The binder covers a patch of AtsE made up of an extended, proline-containing loop, neighbouring strand residues, and a helix that presents a tryptophan and leads into a charged loop. The binder itself is a 77-residue minibinder that meets this surface with two helices.

Target sequence: MLIPHGTVIAIIDGKNWQLWRNAGNEAAPELAELPTPQLEEHNHGSGGRHYSSAGNPAGHQLDEDAHAAAVASWLNGEVQAHRIEQLVVIAAPRTLGELRHHYNKGTERATIRELSKDLIGRQPDEIIAALRAK

Starting binder: MSPAEREARLRELRRLFERHEGKGKQKEYLAEYNRKAAELRAANGGRELTAEQQNALFEDYRRKIDEAVDRFVAENQ

Computed backbone of the complex, before any changes:
């Protein structure tokens, strides 16, 4: 895959996320890691109390789904504000599926590729190589 | 002007910003963000930033970028 100039690459796992931007051209990508905010978690059934899922596998999935929803909601806002025009999303299949449930139409249109991999913490050359692989 | 026309104009002006102010301003403010984050981590004894610290740095970075875009738009109309 060619990576257009200005493309934002979001890498999401169950609890963390990273953003990169291609500041180079398609032939010579140059990824710069972008700042992210700490996303807010919500537990709608607790009257504002935090929900802890430590040691409970079903609760861990709910926490991971909430994280994916928060990331998608944030991306929706960035696309609506025209801060993101072209988006690549890299996450494991379950996280990709959960993200898709929360995208608005703008984010769906802005997403030029999804890659089913866990690449949190990888270096720019590793990310570029993964996107260039078939 | 319709909402769709305003959105198209904003997208065009942001593309122009990236090409003209492009790597310069964005690199400058990103480098500043990274320096401040490193300073805060050192002050924390090498620990990760708190959510409050992270969000404050993010908001400062975002404000500077948005202001640079707005200034570029005003200068290039």
């Amino acid at each position: 895959m060619l990576i257009p100039h200005g493309t934002v690459i979001a890498i999401i796992d169950g609890k963390n996320w990273q953003l990169w931007r291609n500041a180079g051209n398609e032939a010579a990508p140059e990824l710069a890691e972008l700042p992210t905010p700490q996303l807010e978690e919500h537990n709608h059934g607790s009257g504002g109390r935090h929900y802890s899922s430590a040691g409970n596998p079903a609760g861990h999935q709910l926490d991971e789904d909430a994280h994916a929803a928060a990331v998608a909601s944030w991306l929706n806002g960035e696309v609506q504000a025209h801060r993101i025009e072209q988006l690549v999303v890299i996450a494991a299949p379950r996280t990709l599926g959960e993200l898709r449930h929360h995208y608005n139409k703008g984010t769906e249109r802005a997403t030029i590729r999804e890659l089913s991999k866990d690449l949190i913490g990888r270096q720019p050359d590793e990310i570029i190589a993964a996107l260039r692989a078939k | 002007m319709s909402p769709a026309e305003r959105e198209a104009r904003l997208r065009e002006l942001r593309r122009l910003f990236e090409r003209h102010e492009g790597k310069g301003k964005q690199k400058e403010y990103l480098a500043e963000y990274n320096r401040k984050a490193a300073e805060l981590r050192a002050a924390n004894g090498g620990r990760e930033l708190t959510a409050e610290q992270q969000n404050a740095l993010f908001e400062d970075y975002r404000r500077k970028i948005d202001e640079a875009v707005d200034r570029f738009v005003a200068e290039n109309q």

Every structure and outcome here comes from computer prediction, with nothing measured in an assay. At the start, binder helix 1 runs from target His82 and Glu85 past Arg21 to Pro35. Helix 2 follows the target loop from Pro35 to Gln38 and reaches Trp74, Glu78 and Arg83. Each mutant is made from the running best and compared with it, and substitutions carry forward only when the mutant ranks higher.

Asp66Gln, in helix 2, ranks lower than the starting design. The aspartate forms a salt bridge with target Arg83, whereas the neutral glutamine finds no lasting partner, and binder Arg14 also loses touch with target His82. A negative charge probably helps beside this target arginine.

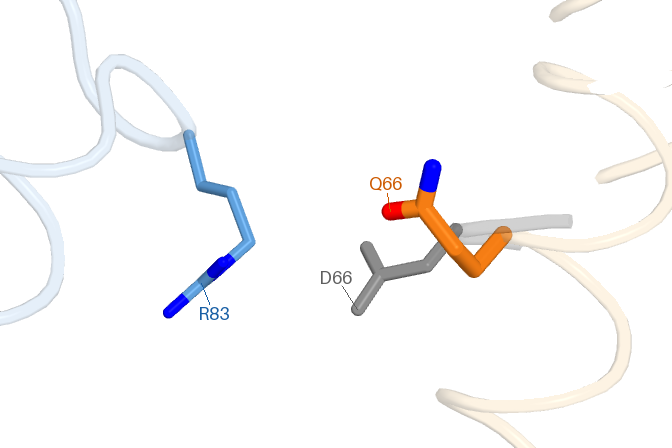
Asp66Gln beside target Arg83, with the old side chain in gray, the new one in orange and target residues in blue. In every panel, a dashed line is a polar contact in that particular model; a bond that most other predictions lack is treated as absent in the text.

With Tyr61Arg, also in helix 2, predicted affinity decreases sharply. The tyrosine rests against target Pro35, a common pairing for aromatic rings. Arginine instead makes a salt bridge with target Glu33, and the binder sits differently. The new charge pair apparently cannot make up for the original fit.

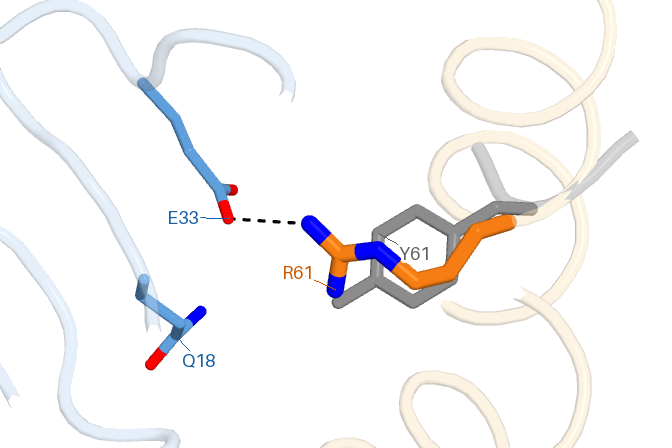
Tyr61Arg with target Gln18 and Glu33, the old binder superimposed on the new pose.

Leu10Tyr and Glu18Gln, made together in helix 1, rank higher and become the running best. Tyr10 reaches target His82, where the leucine had no stable contact. Binder position 18 gives up its salt bridge with target Arg21, and its backbone now hydrogen-bonds to target His5. Either substitution, or both, could account for the gain.

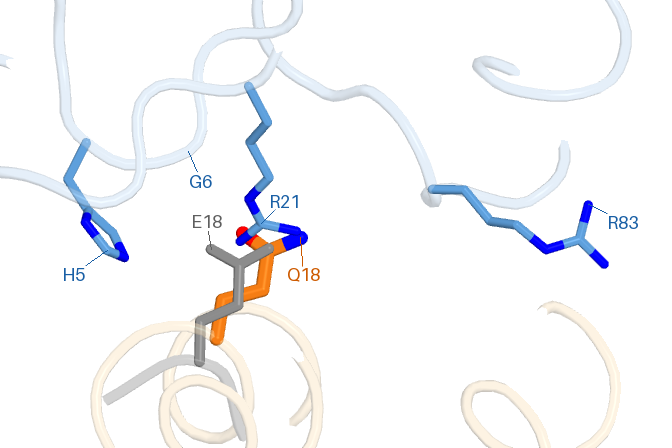
Glu18Gln with target His5, Gly6, Arg21 and Arg83.

Arg15Glu in helix 1 plus Arg62Ser in helix 2 ranks far lower, and the binder can no longer be placed reliably. In the running best, these arginines pair with target Glu85 and Glu78, respectively. Reversing one charge and removing the other plausibly spoils both pairings, though their shares of the loss cannot be separated.

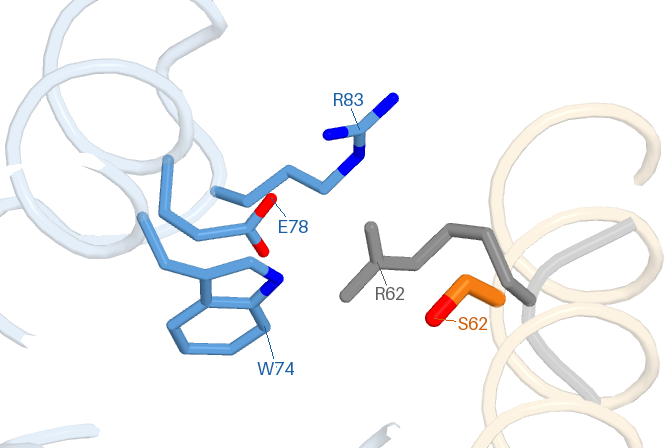
Arg62Ser overlaid on the earlier design's pose, with target Trp74, Glu78 and Arg83.

Ala51Ser, early in helix 2, leaves predicted affinity essentially unchanged. Both small side chains lie against target Gln38, and an added contact between binder Arg19 and target His5 brings no evident benefit. There seems to be room for a hydroxyl, but the running best keeps alanine.

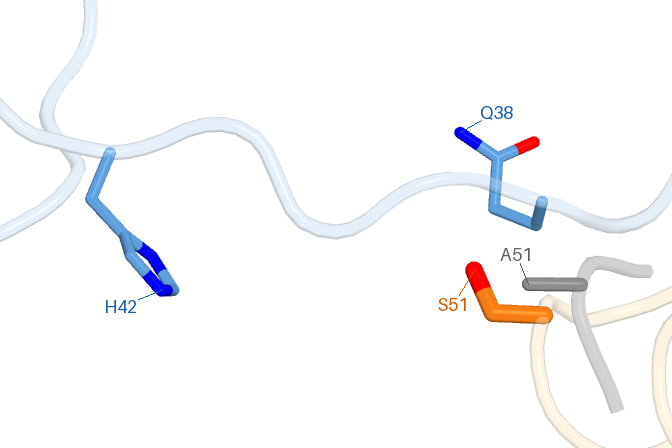
Ala51Ser with target Gln38 and His42.

Phe58Tyr, in the middle of helix 2, decreases predicted affinity. Phenylalanine nestles among target Pro35, Thr36, Pro37 and Trp74. Tyrosine keeps the loop contacts but loses Trp74, and the salt bridge from binder Asp66 to target Arg83 disappears, although some contacts form elsewhere. The hydroxyl probably fits poorly in this largely nonpolar site.

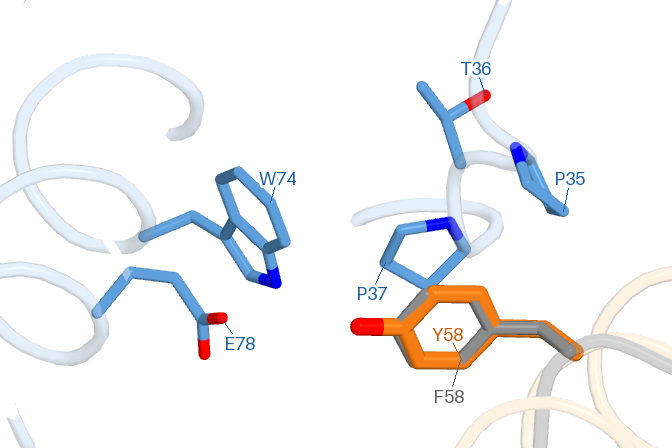
Phe58Tyr with target Pro35, Thr36, Pro37, Trp74 and Glu78.

The double mutant Gln26Tyr and Arg62Leu ranks much lower, with no dependable model of the complex. Gln26, in helix 1, had hydrogen-bonded to target Arg21, and Arg62 had paired with target Glu78. Leucine cannot form that salt bridge, but the bulky tyrosine may also contribute to the loss.

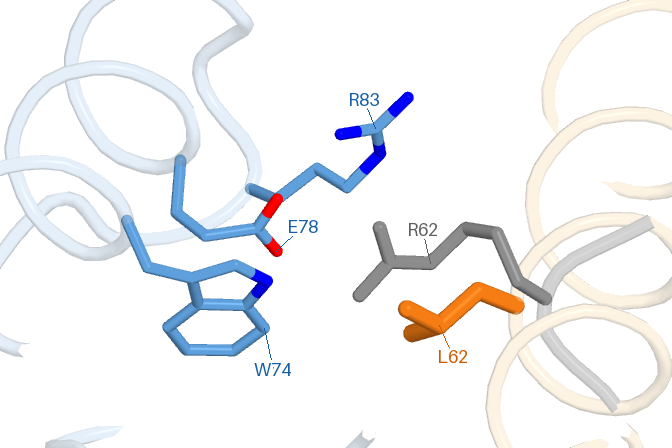
Arg62Leu overlaid on the earlier design's pose, with target Trp74, Glu78 and Arg83.

Gln18Trp, in helix 1, increases predicted affinity and joins the running best. The backbone hydrogen bond to target His5 survives, and the indole now lies against target Arg21, possibly as a cation–π interaction. Nearby, binder Arg19 meets target His5, while binder Lys23 touches target Ala23 and forms a salt bridge with target Glu30. The benefit may therefore extend beyond the tryptophan itself.

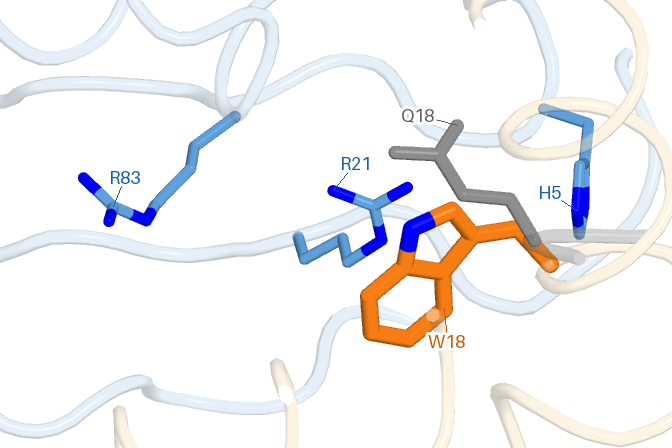
Gln18Trp with target His5, Arg21 and Arg83.

Arg15Leu ranks about level with the running best and is not kept. Leucine still touches target Glu85, and binder Arg14 takes over the salt bridge. Arg14 also gains a hydrogen bond to target His82 as binder Glu7, Tyr10 and Arg11 lose interactions there. This stretch of helix 1 seems able to compensate by redistributing its contacts.

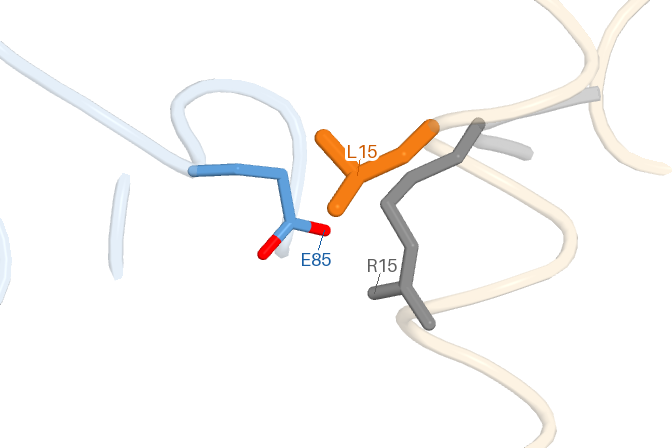
Arg15Leu beside target Glu85.

Phe58Thr brings a large decrease in predicted affinity, and the binder's placement becomes uncertain. A short, branched threonine presumably cannot span the space between the target's proline loop and Trp74 as the phenyl ring does. Threonine is also less suited to a helix.

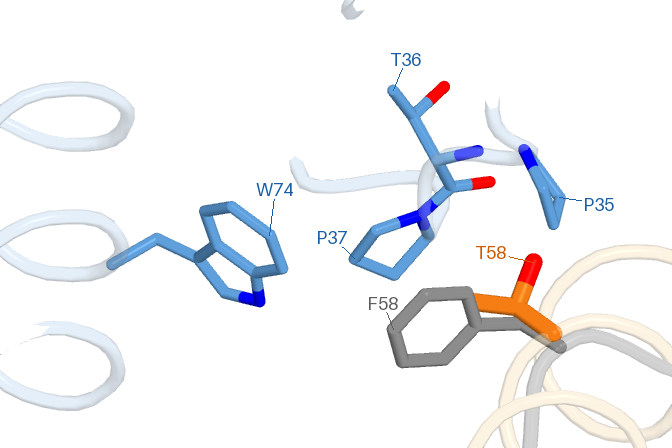
Phe58Thr overlaid on the earlier design's pose, with target Pro35, Thr36, Pro37 and Trp74.

Asn55Asp, in helix 2, ranks far lower and yields no trustworthy binding mode. The asparagine lies against target Gln38 and hydrogen-bonds to its backbone. Aspartate is nearly the same shape, but it is charged and its side chain cannot donate a hydrogen bond, which suggests that the neutral amide matters here.

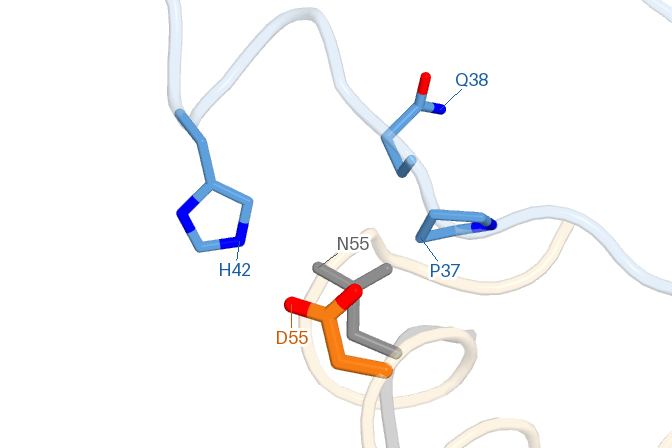
Asn55Asp overlaid on the earlier design's pose, with target Pro37, Gln38 and His42.

With Arg62Tyr, predicted affinity decreases steeply. Tyrosine stays against target Arg83 and removes the close approach of like charges there, but it forfeits the salt bridge to target Glu78. Binder Arg19 also leaves target His5. The attraction to Glu78 appears to outweigh any repulsion from Arg83.

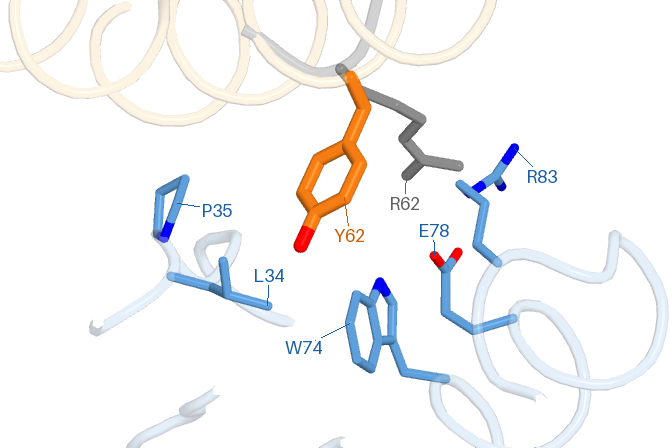
Arg62Tyr with target Leu34, Pro35, Trp74, Glu78 and Arg83.

Arg62Gln ranks lower, though the drop is smaller than with tyrosine. It likewise keeps contact with target Arg83 and loses the pairing with Glu78. A flexible polar side chain may be easier to accommodate than a ring, but both results point to the value of the positive charge.

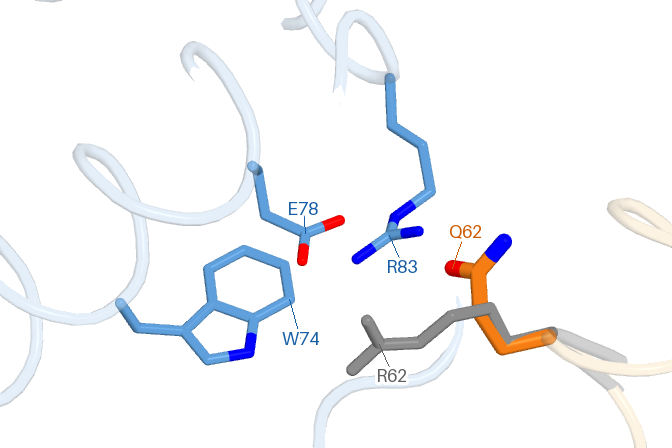
Arg62Gln with target Trp74, Glu78 and Arg83.

Ala51Leu ranks far below the running best. Leucine keeps alanine's contact with target Gln38 and also reaches target Glu41, so the contacts alone do not explain the drop. Since serine is tolerated, the extra bulk may hinder the close approach of helix 2.

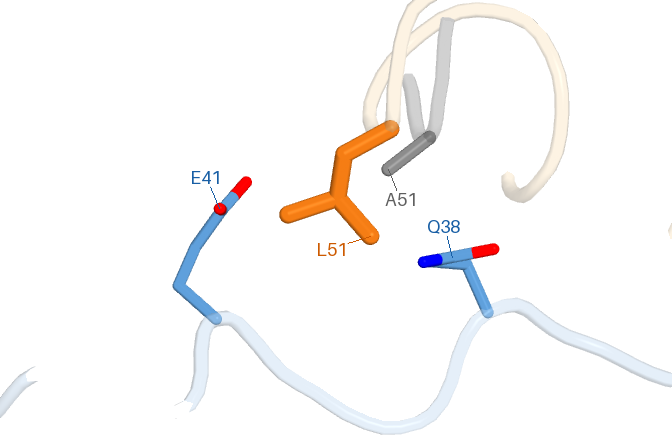
Ala51Leu with target Gln38 and Glu41.

Combining Phe58Tyr with Arg62His greatly decreases predicted affinity and leaves the binder without a reliable position. The original residues engage target Trp74 and Glu78, respectively. Tyr58 already ranks lower by itself in an earlier background, and a shorter, mostly neutral histidine is unlikely to replace arginine's salt bridge, so both may contribute.

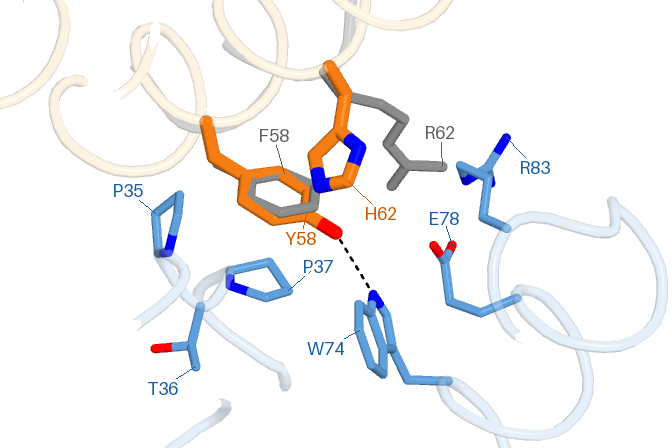
Phe58Tyr and Arg62His with target Pro35, Thr36, Pro37, Trp74, Glu78 and Arg83.

The Ala51Tyr mutant ranks much lower. Tyrosine touches target Gln38 just as alanine does, so no lost contact accounts for the result. Taken with serine and leucine, it suggests a size limit at this position.

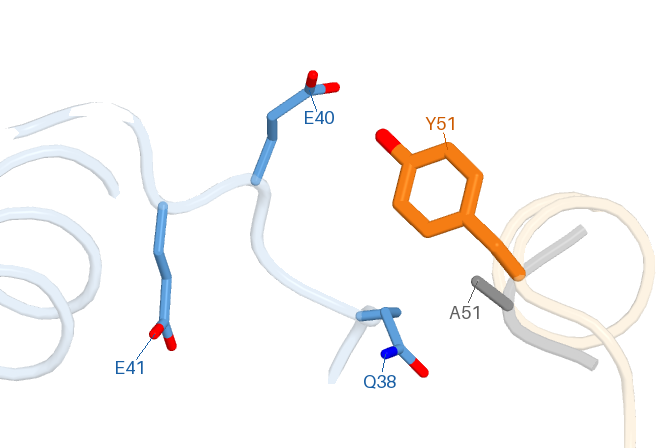
Ala51Tyr with target Gln38, Glu40 and Glu41.

Leu30Met, in helix 1, ranks higher and is carried forward. Leucine contacts target Pro35, while methionine lies against both Pro35 and Leu34. Its longer, unbranched side chain probably follows the loop more closely while keeping the contact nonpolar.

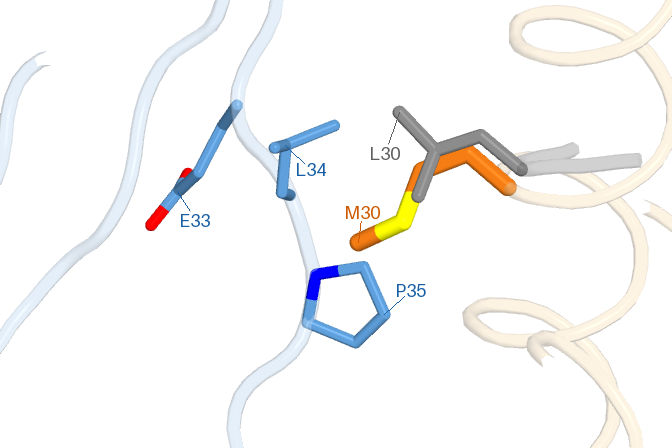
Leu30Met with target Glu33, Leu34 and Pro35.

Glu7Asp, near the start of helix 1, makes no appreciable difference to predicted affinity, so glutamate stays. The shorter acid still touches and hydrogen-bonds to target His82. Binder Arg11 loses its salt bridge with target Glu85, apparently at little cost.

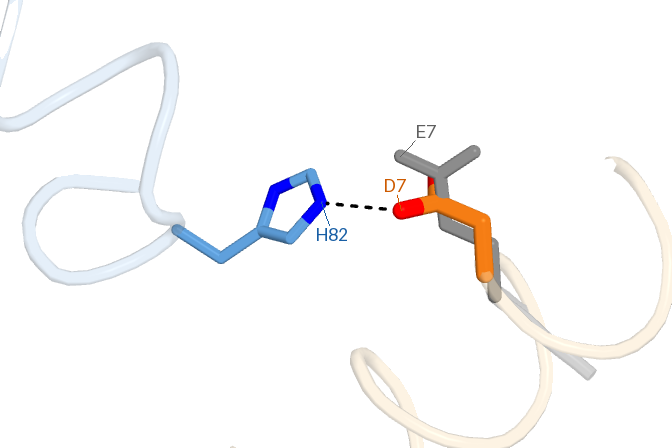
Glu7Asp beside target His82.

Tyr33Arg, further along helix 1, decreases predicted affinity. The ring's contact with target Pro35 gives way to a salt bridge with target Glu26, and the binder shifts to another pose. As at binder position 61, an aromatic ring against the proline seems more useful than a new charge pair.

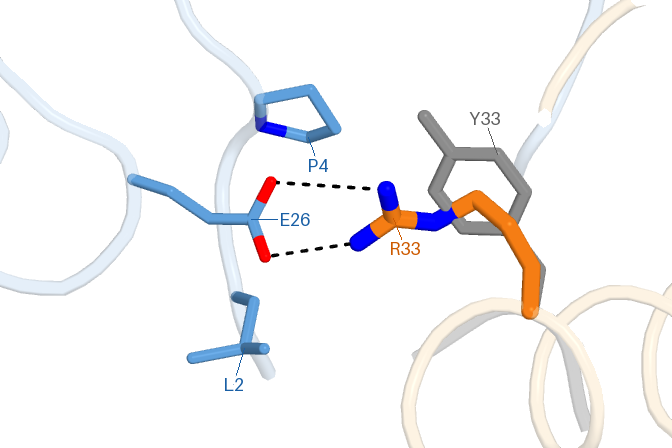
Tyr33Arg with target Leu2, Pro4 and Glu26, the old binder superimposed on the new pose.

The overall best design carries Leu10Tyr, Glu18Trp (by way of glutamine) and Leu30Met. It ranks far higher than the start, and its interface is predicted with confidence.

Final binder: MSPAEREARYRELRRLFWRHEGKGKQKEYMAEYNRKAAELRAANGGRELTAEQQNALFEDYRRKIDEAVDRFVAENQ

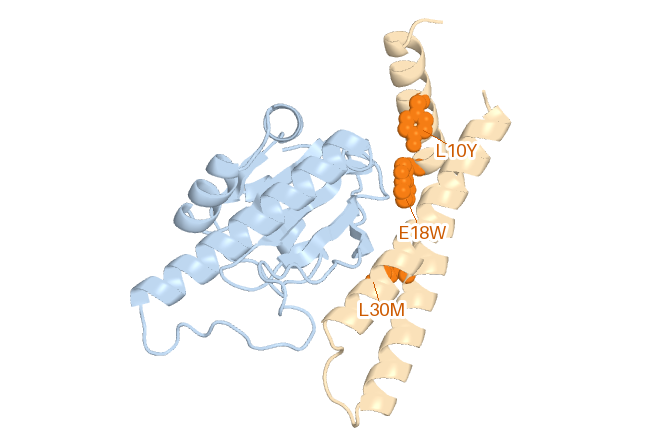
The whole final complex, with the target in pale blue, the binder in pale orange and side chains that differ from the start as orange spheres.

The predictions favor a binder that surrounds the target's Leu34 to Pro37 stretch with aromatic and nonpolar side chains. That means phenylalanine at binder position 58, bridging the loop and target Trp74, tyrosines at 33 and 61 against target Pro35, and methionine at 30. Beside target Gln38, they favor a small residue at binder position 51 and asparagine at 55. Further along helix 2, they favor complementary charges, with binder Arg62 facing target Glu78 and binder Asp66 facing target Arg83.

On helix 1, tryptophan at position 18 is preferred against target Arg21. Binder Tyr10 may help at target His82, although its effect is never isolated, and binder positions 7 and 15 tolerate aspartate and leucine, respectively. The changes to avoid in the binder are bulk at 51, aspartate at 55, tyrosine or threonine at 58, loss of charge at 62 or 66, and arginine in place of either tyrosine that faces the proline.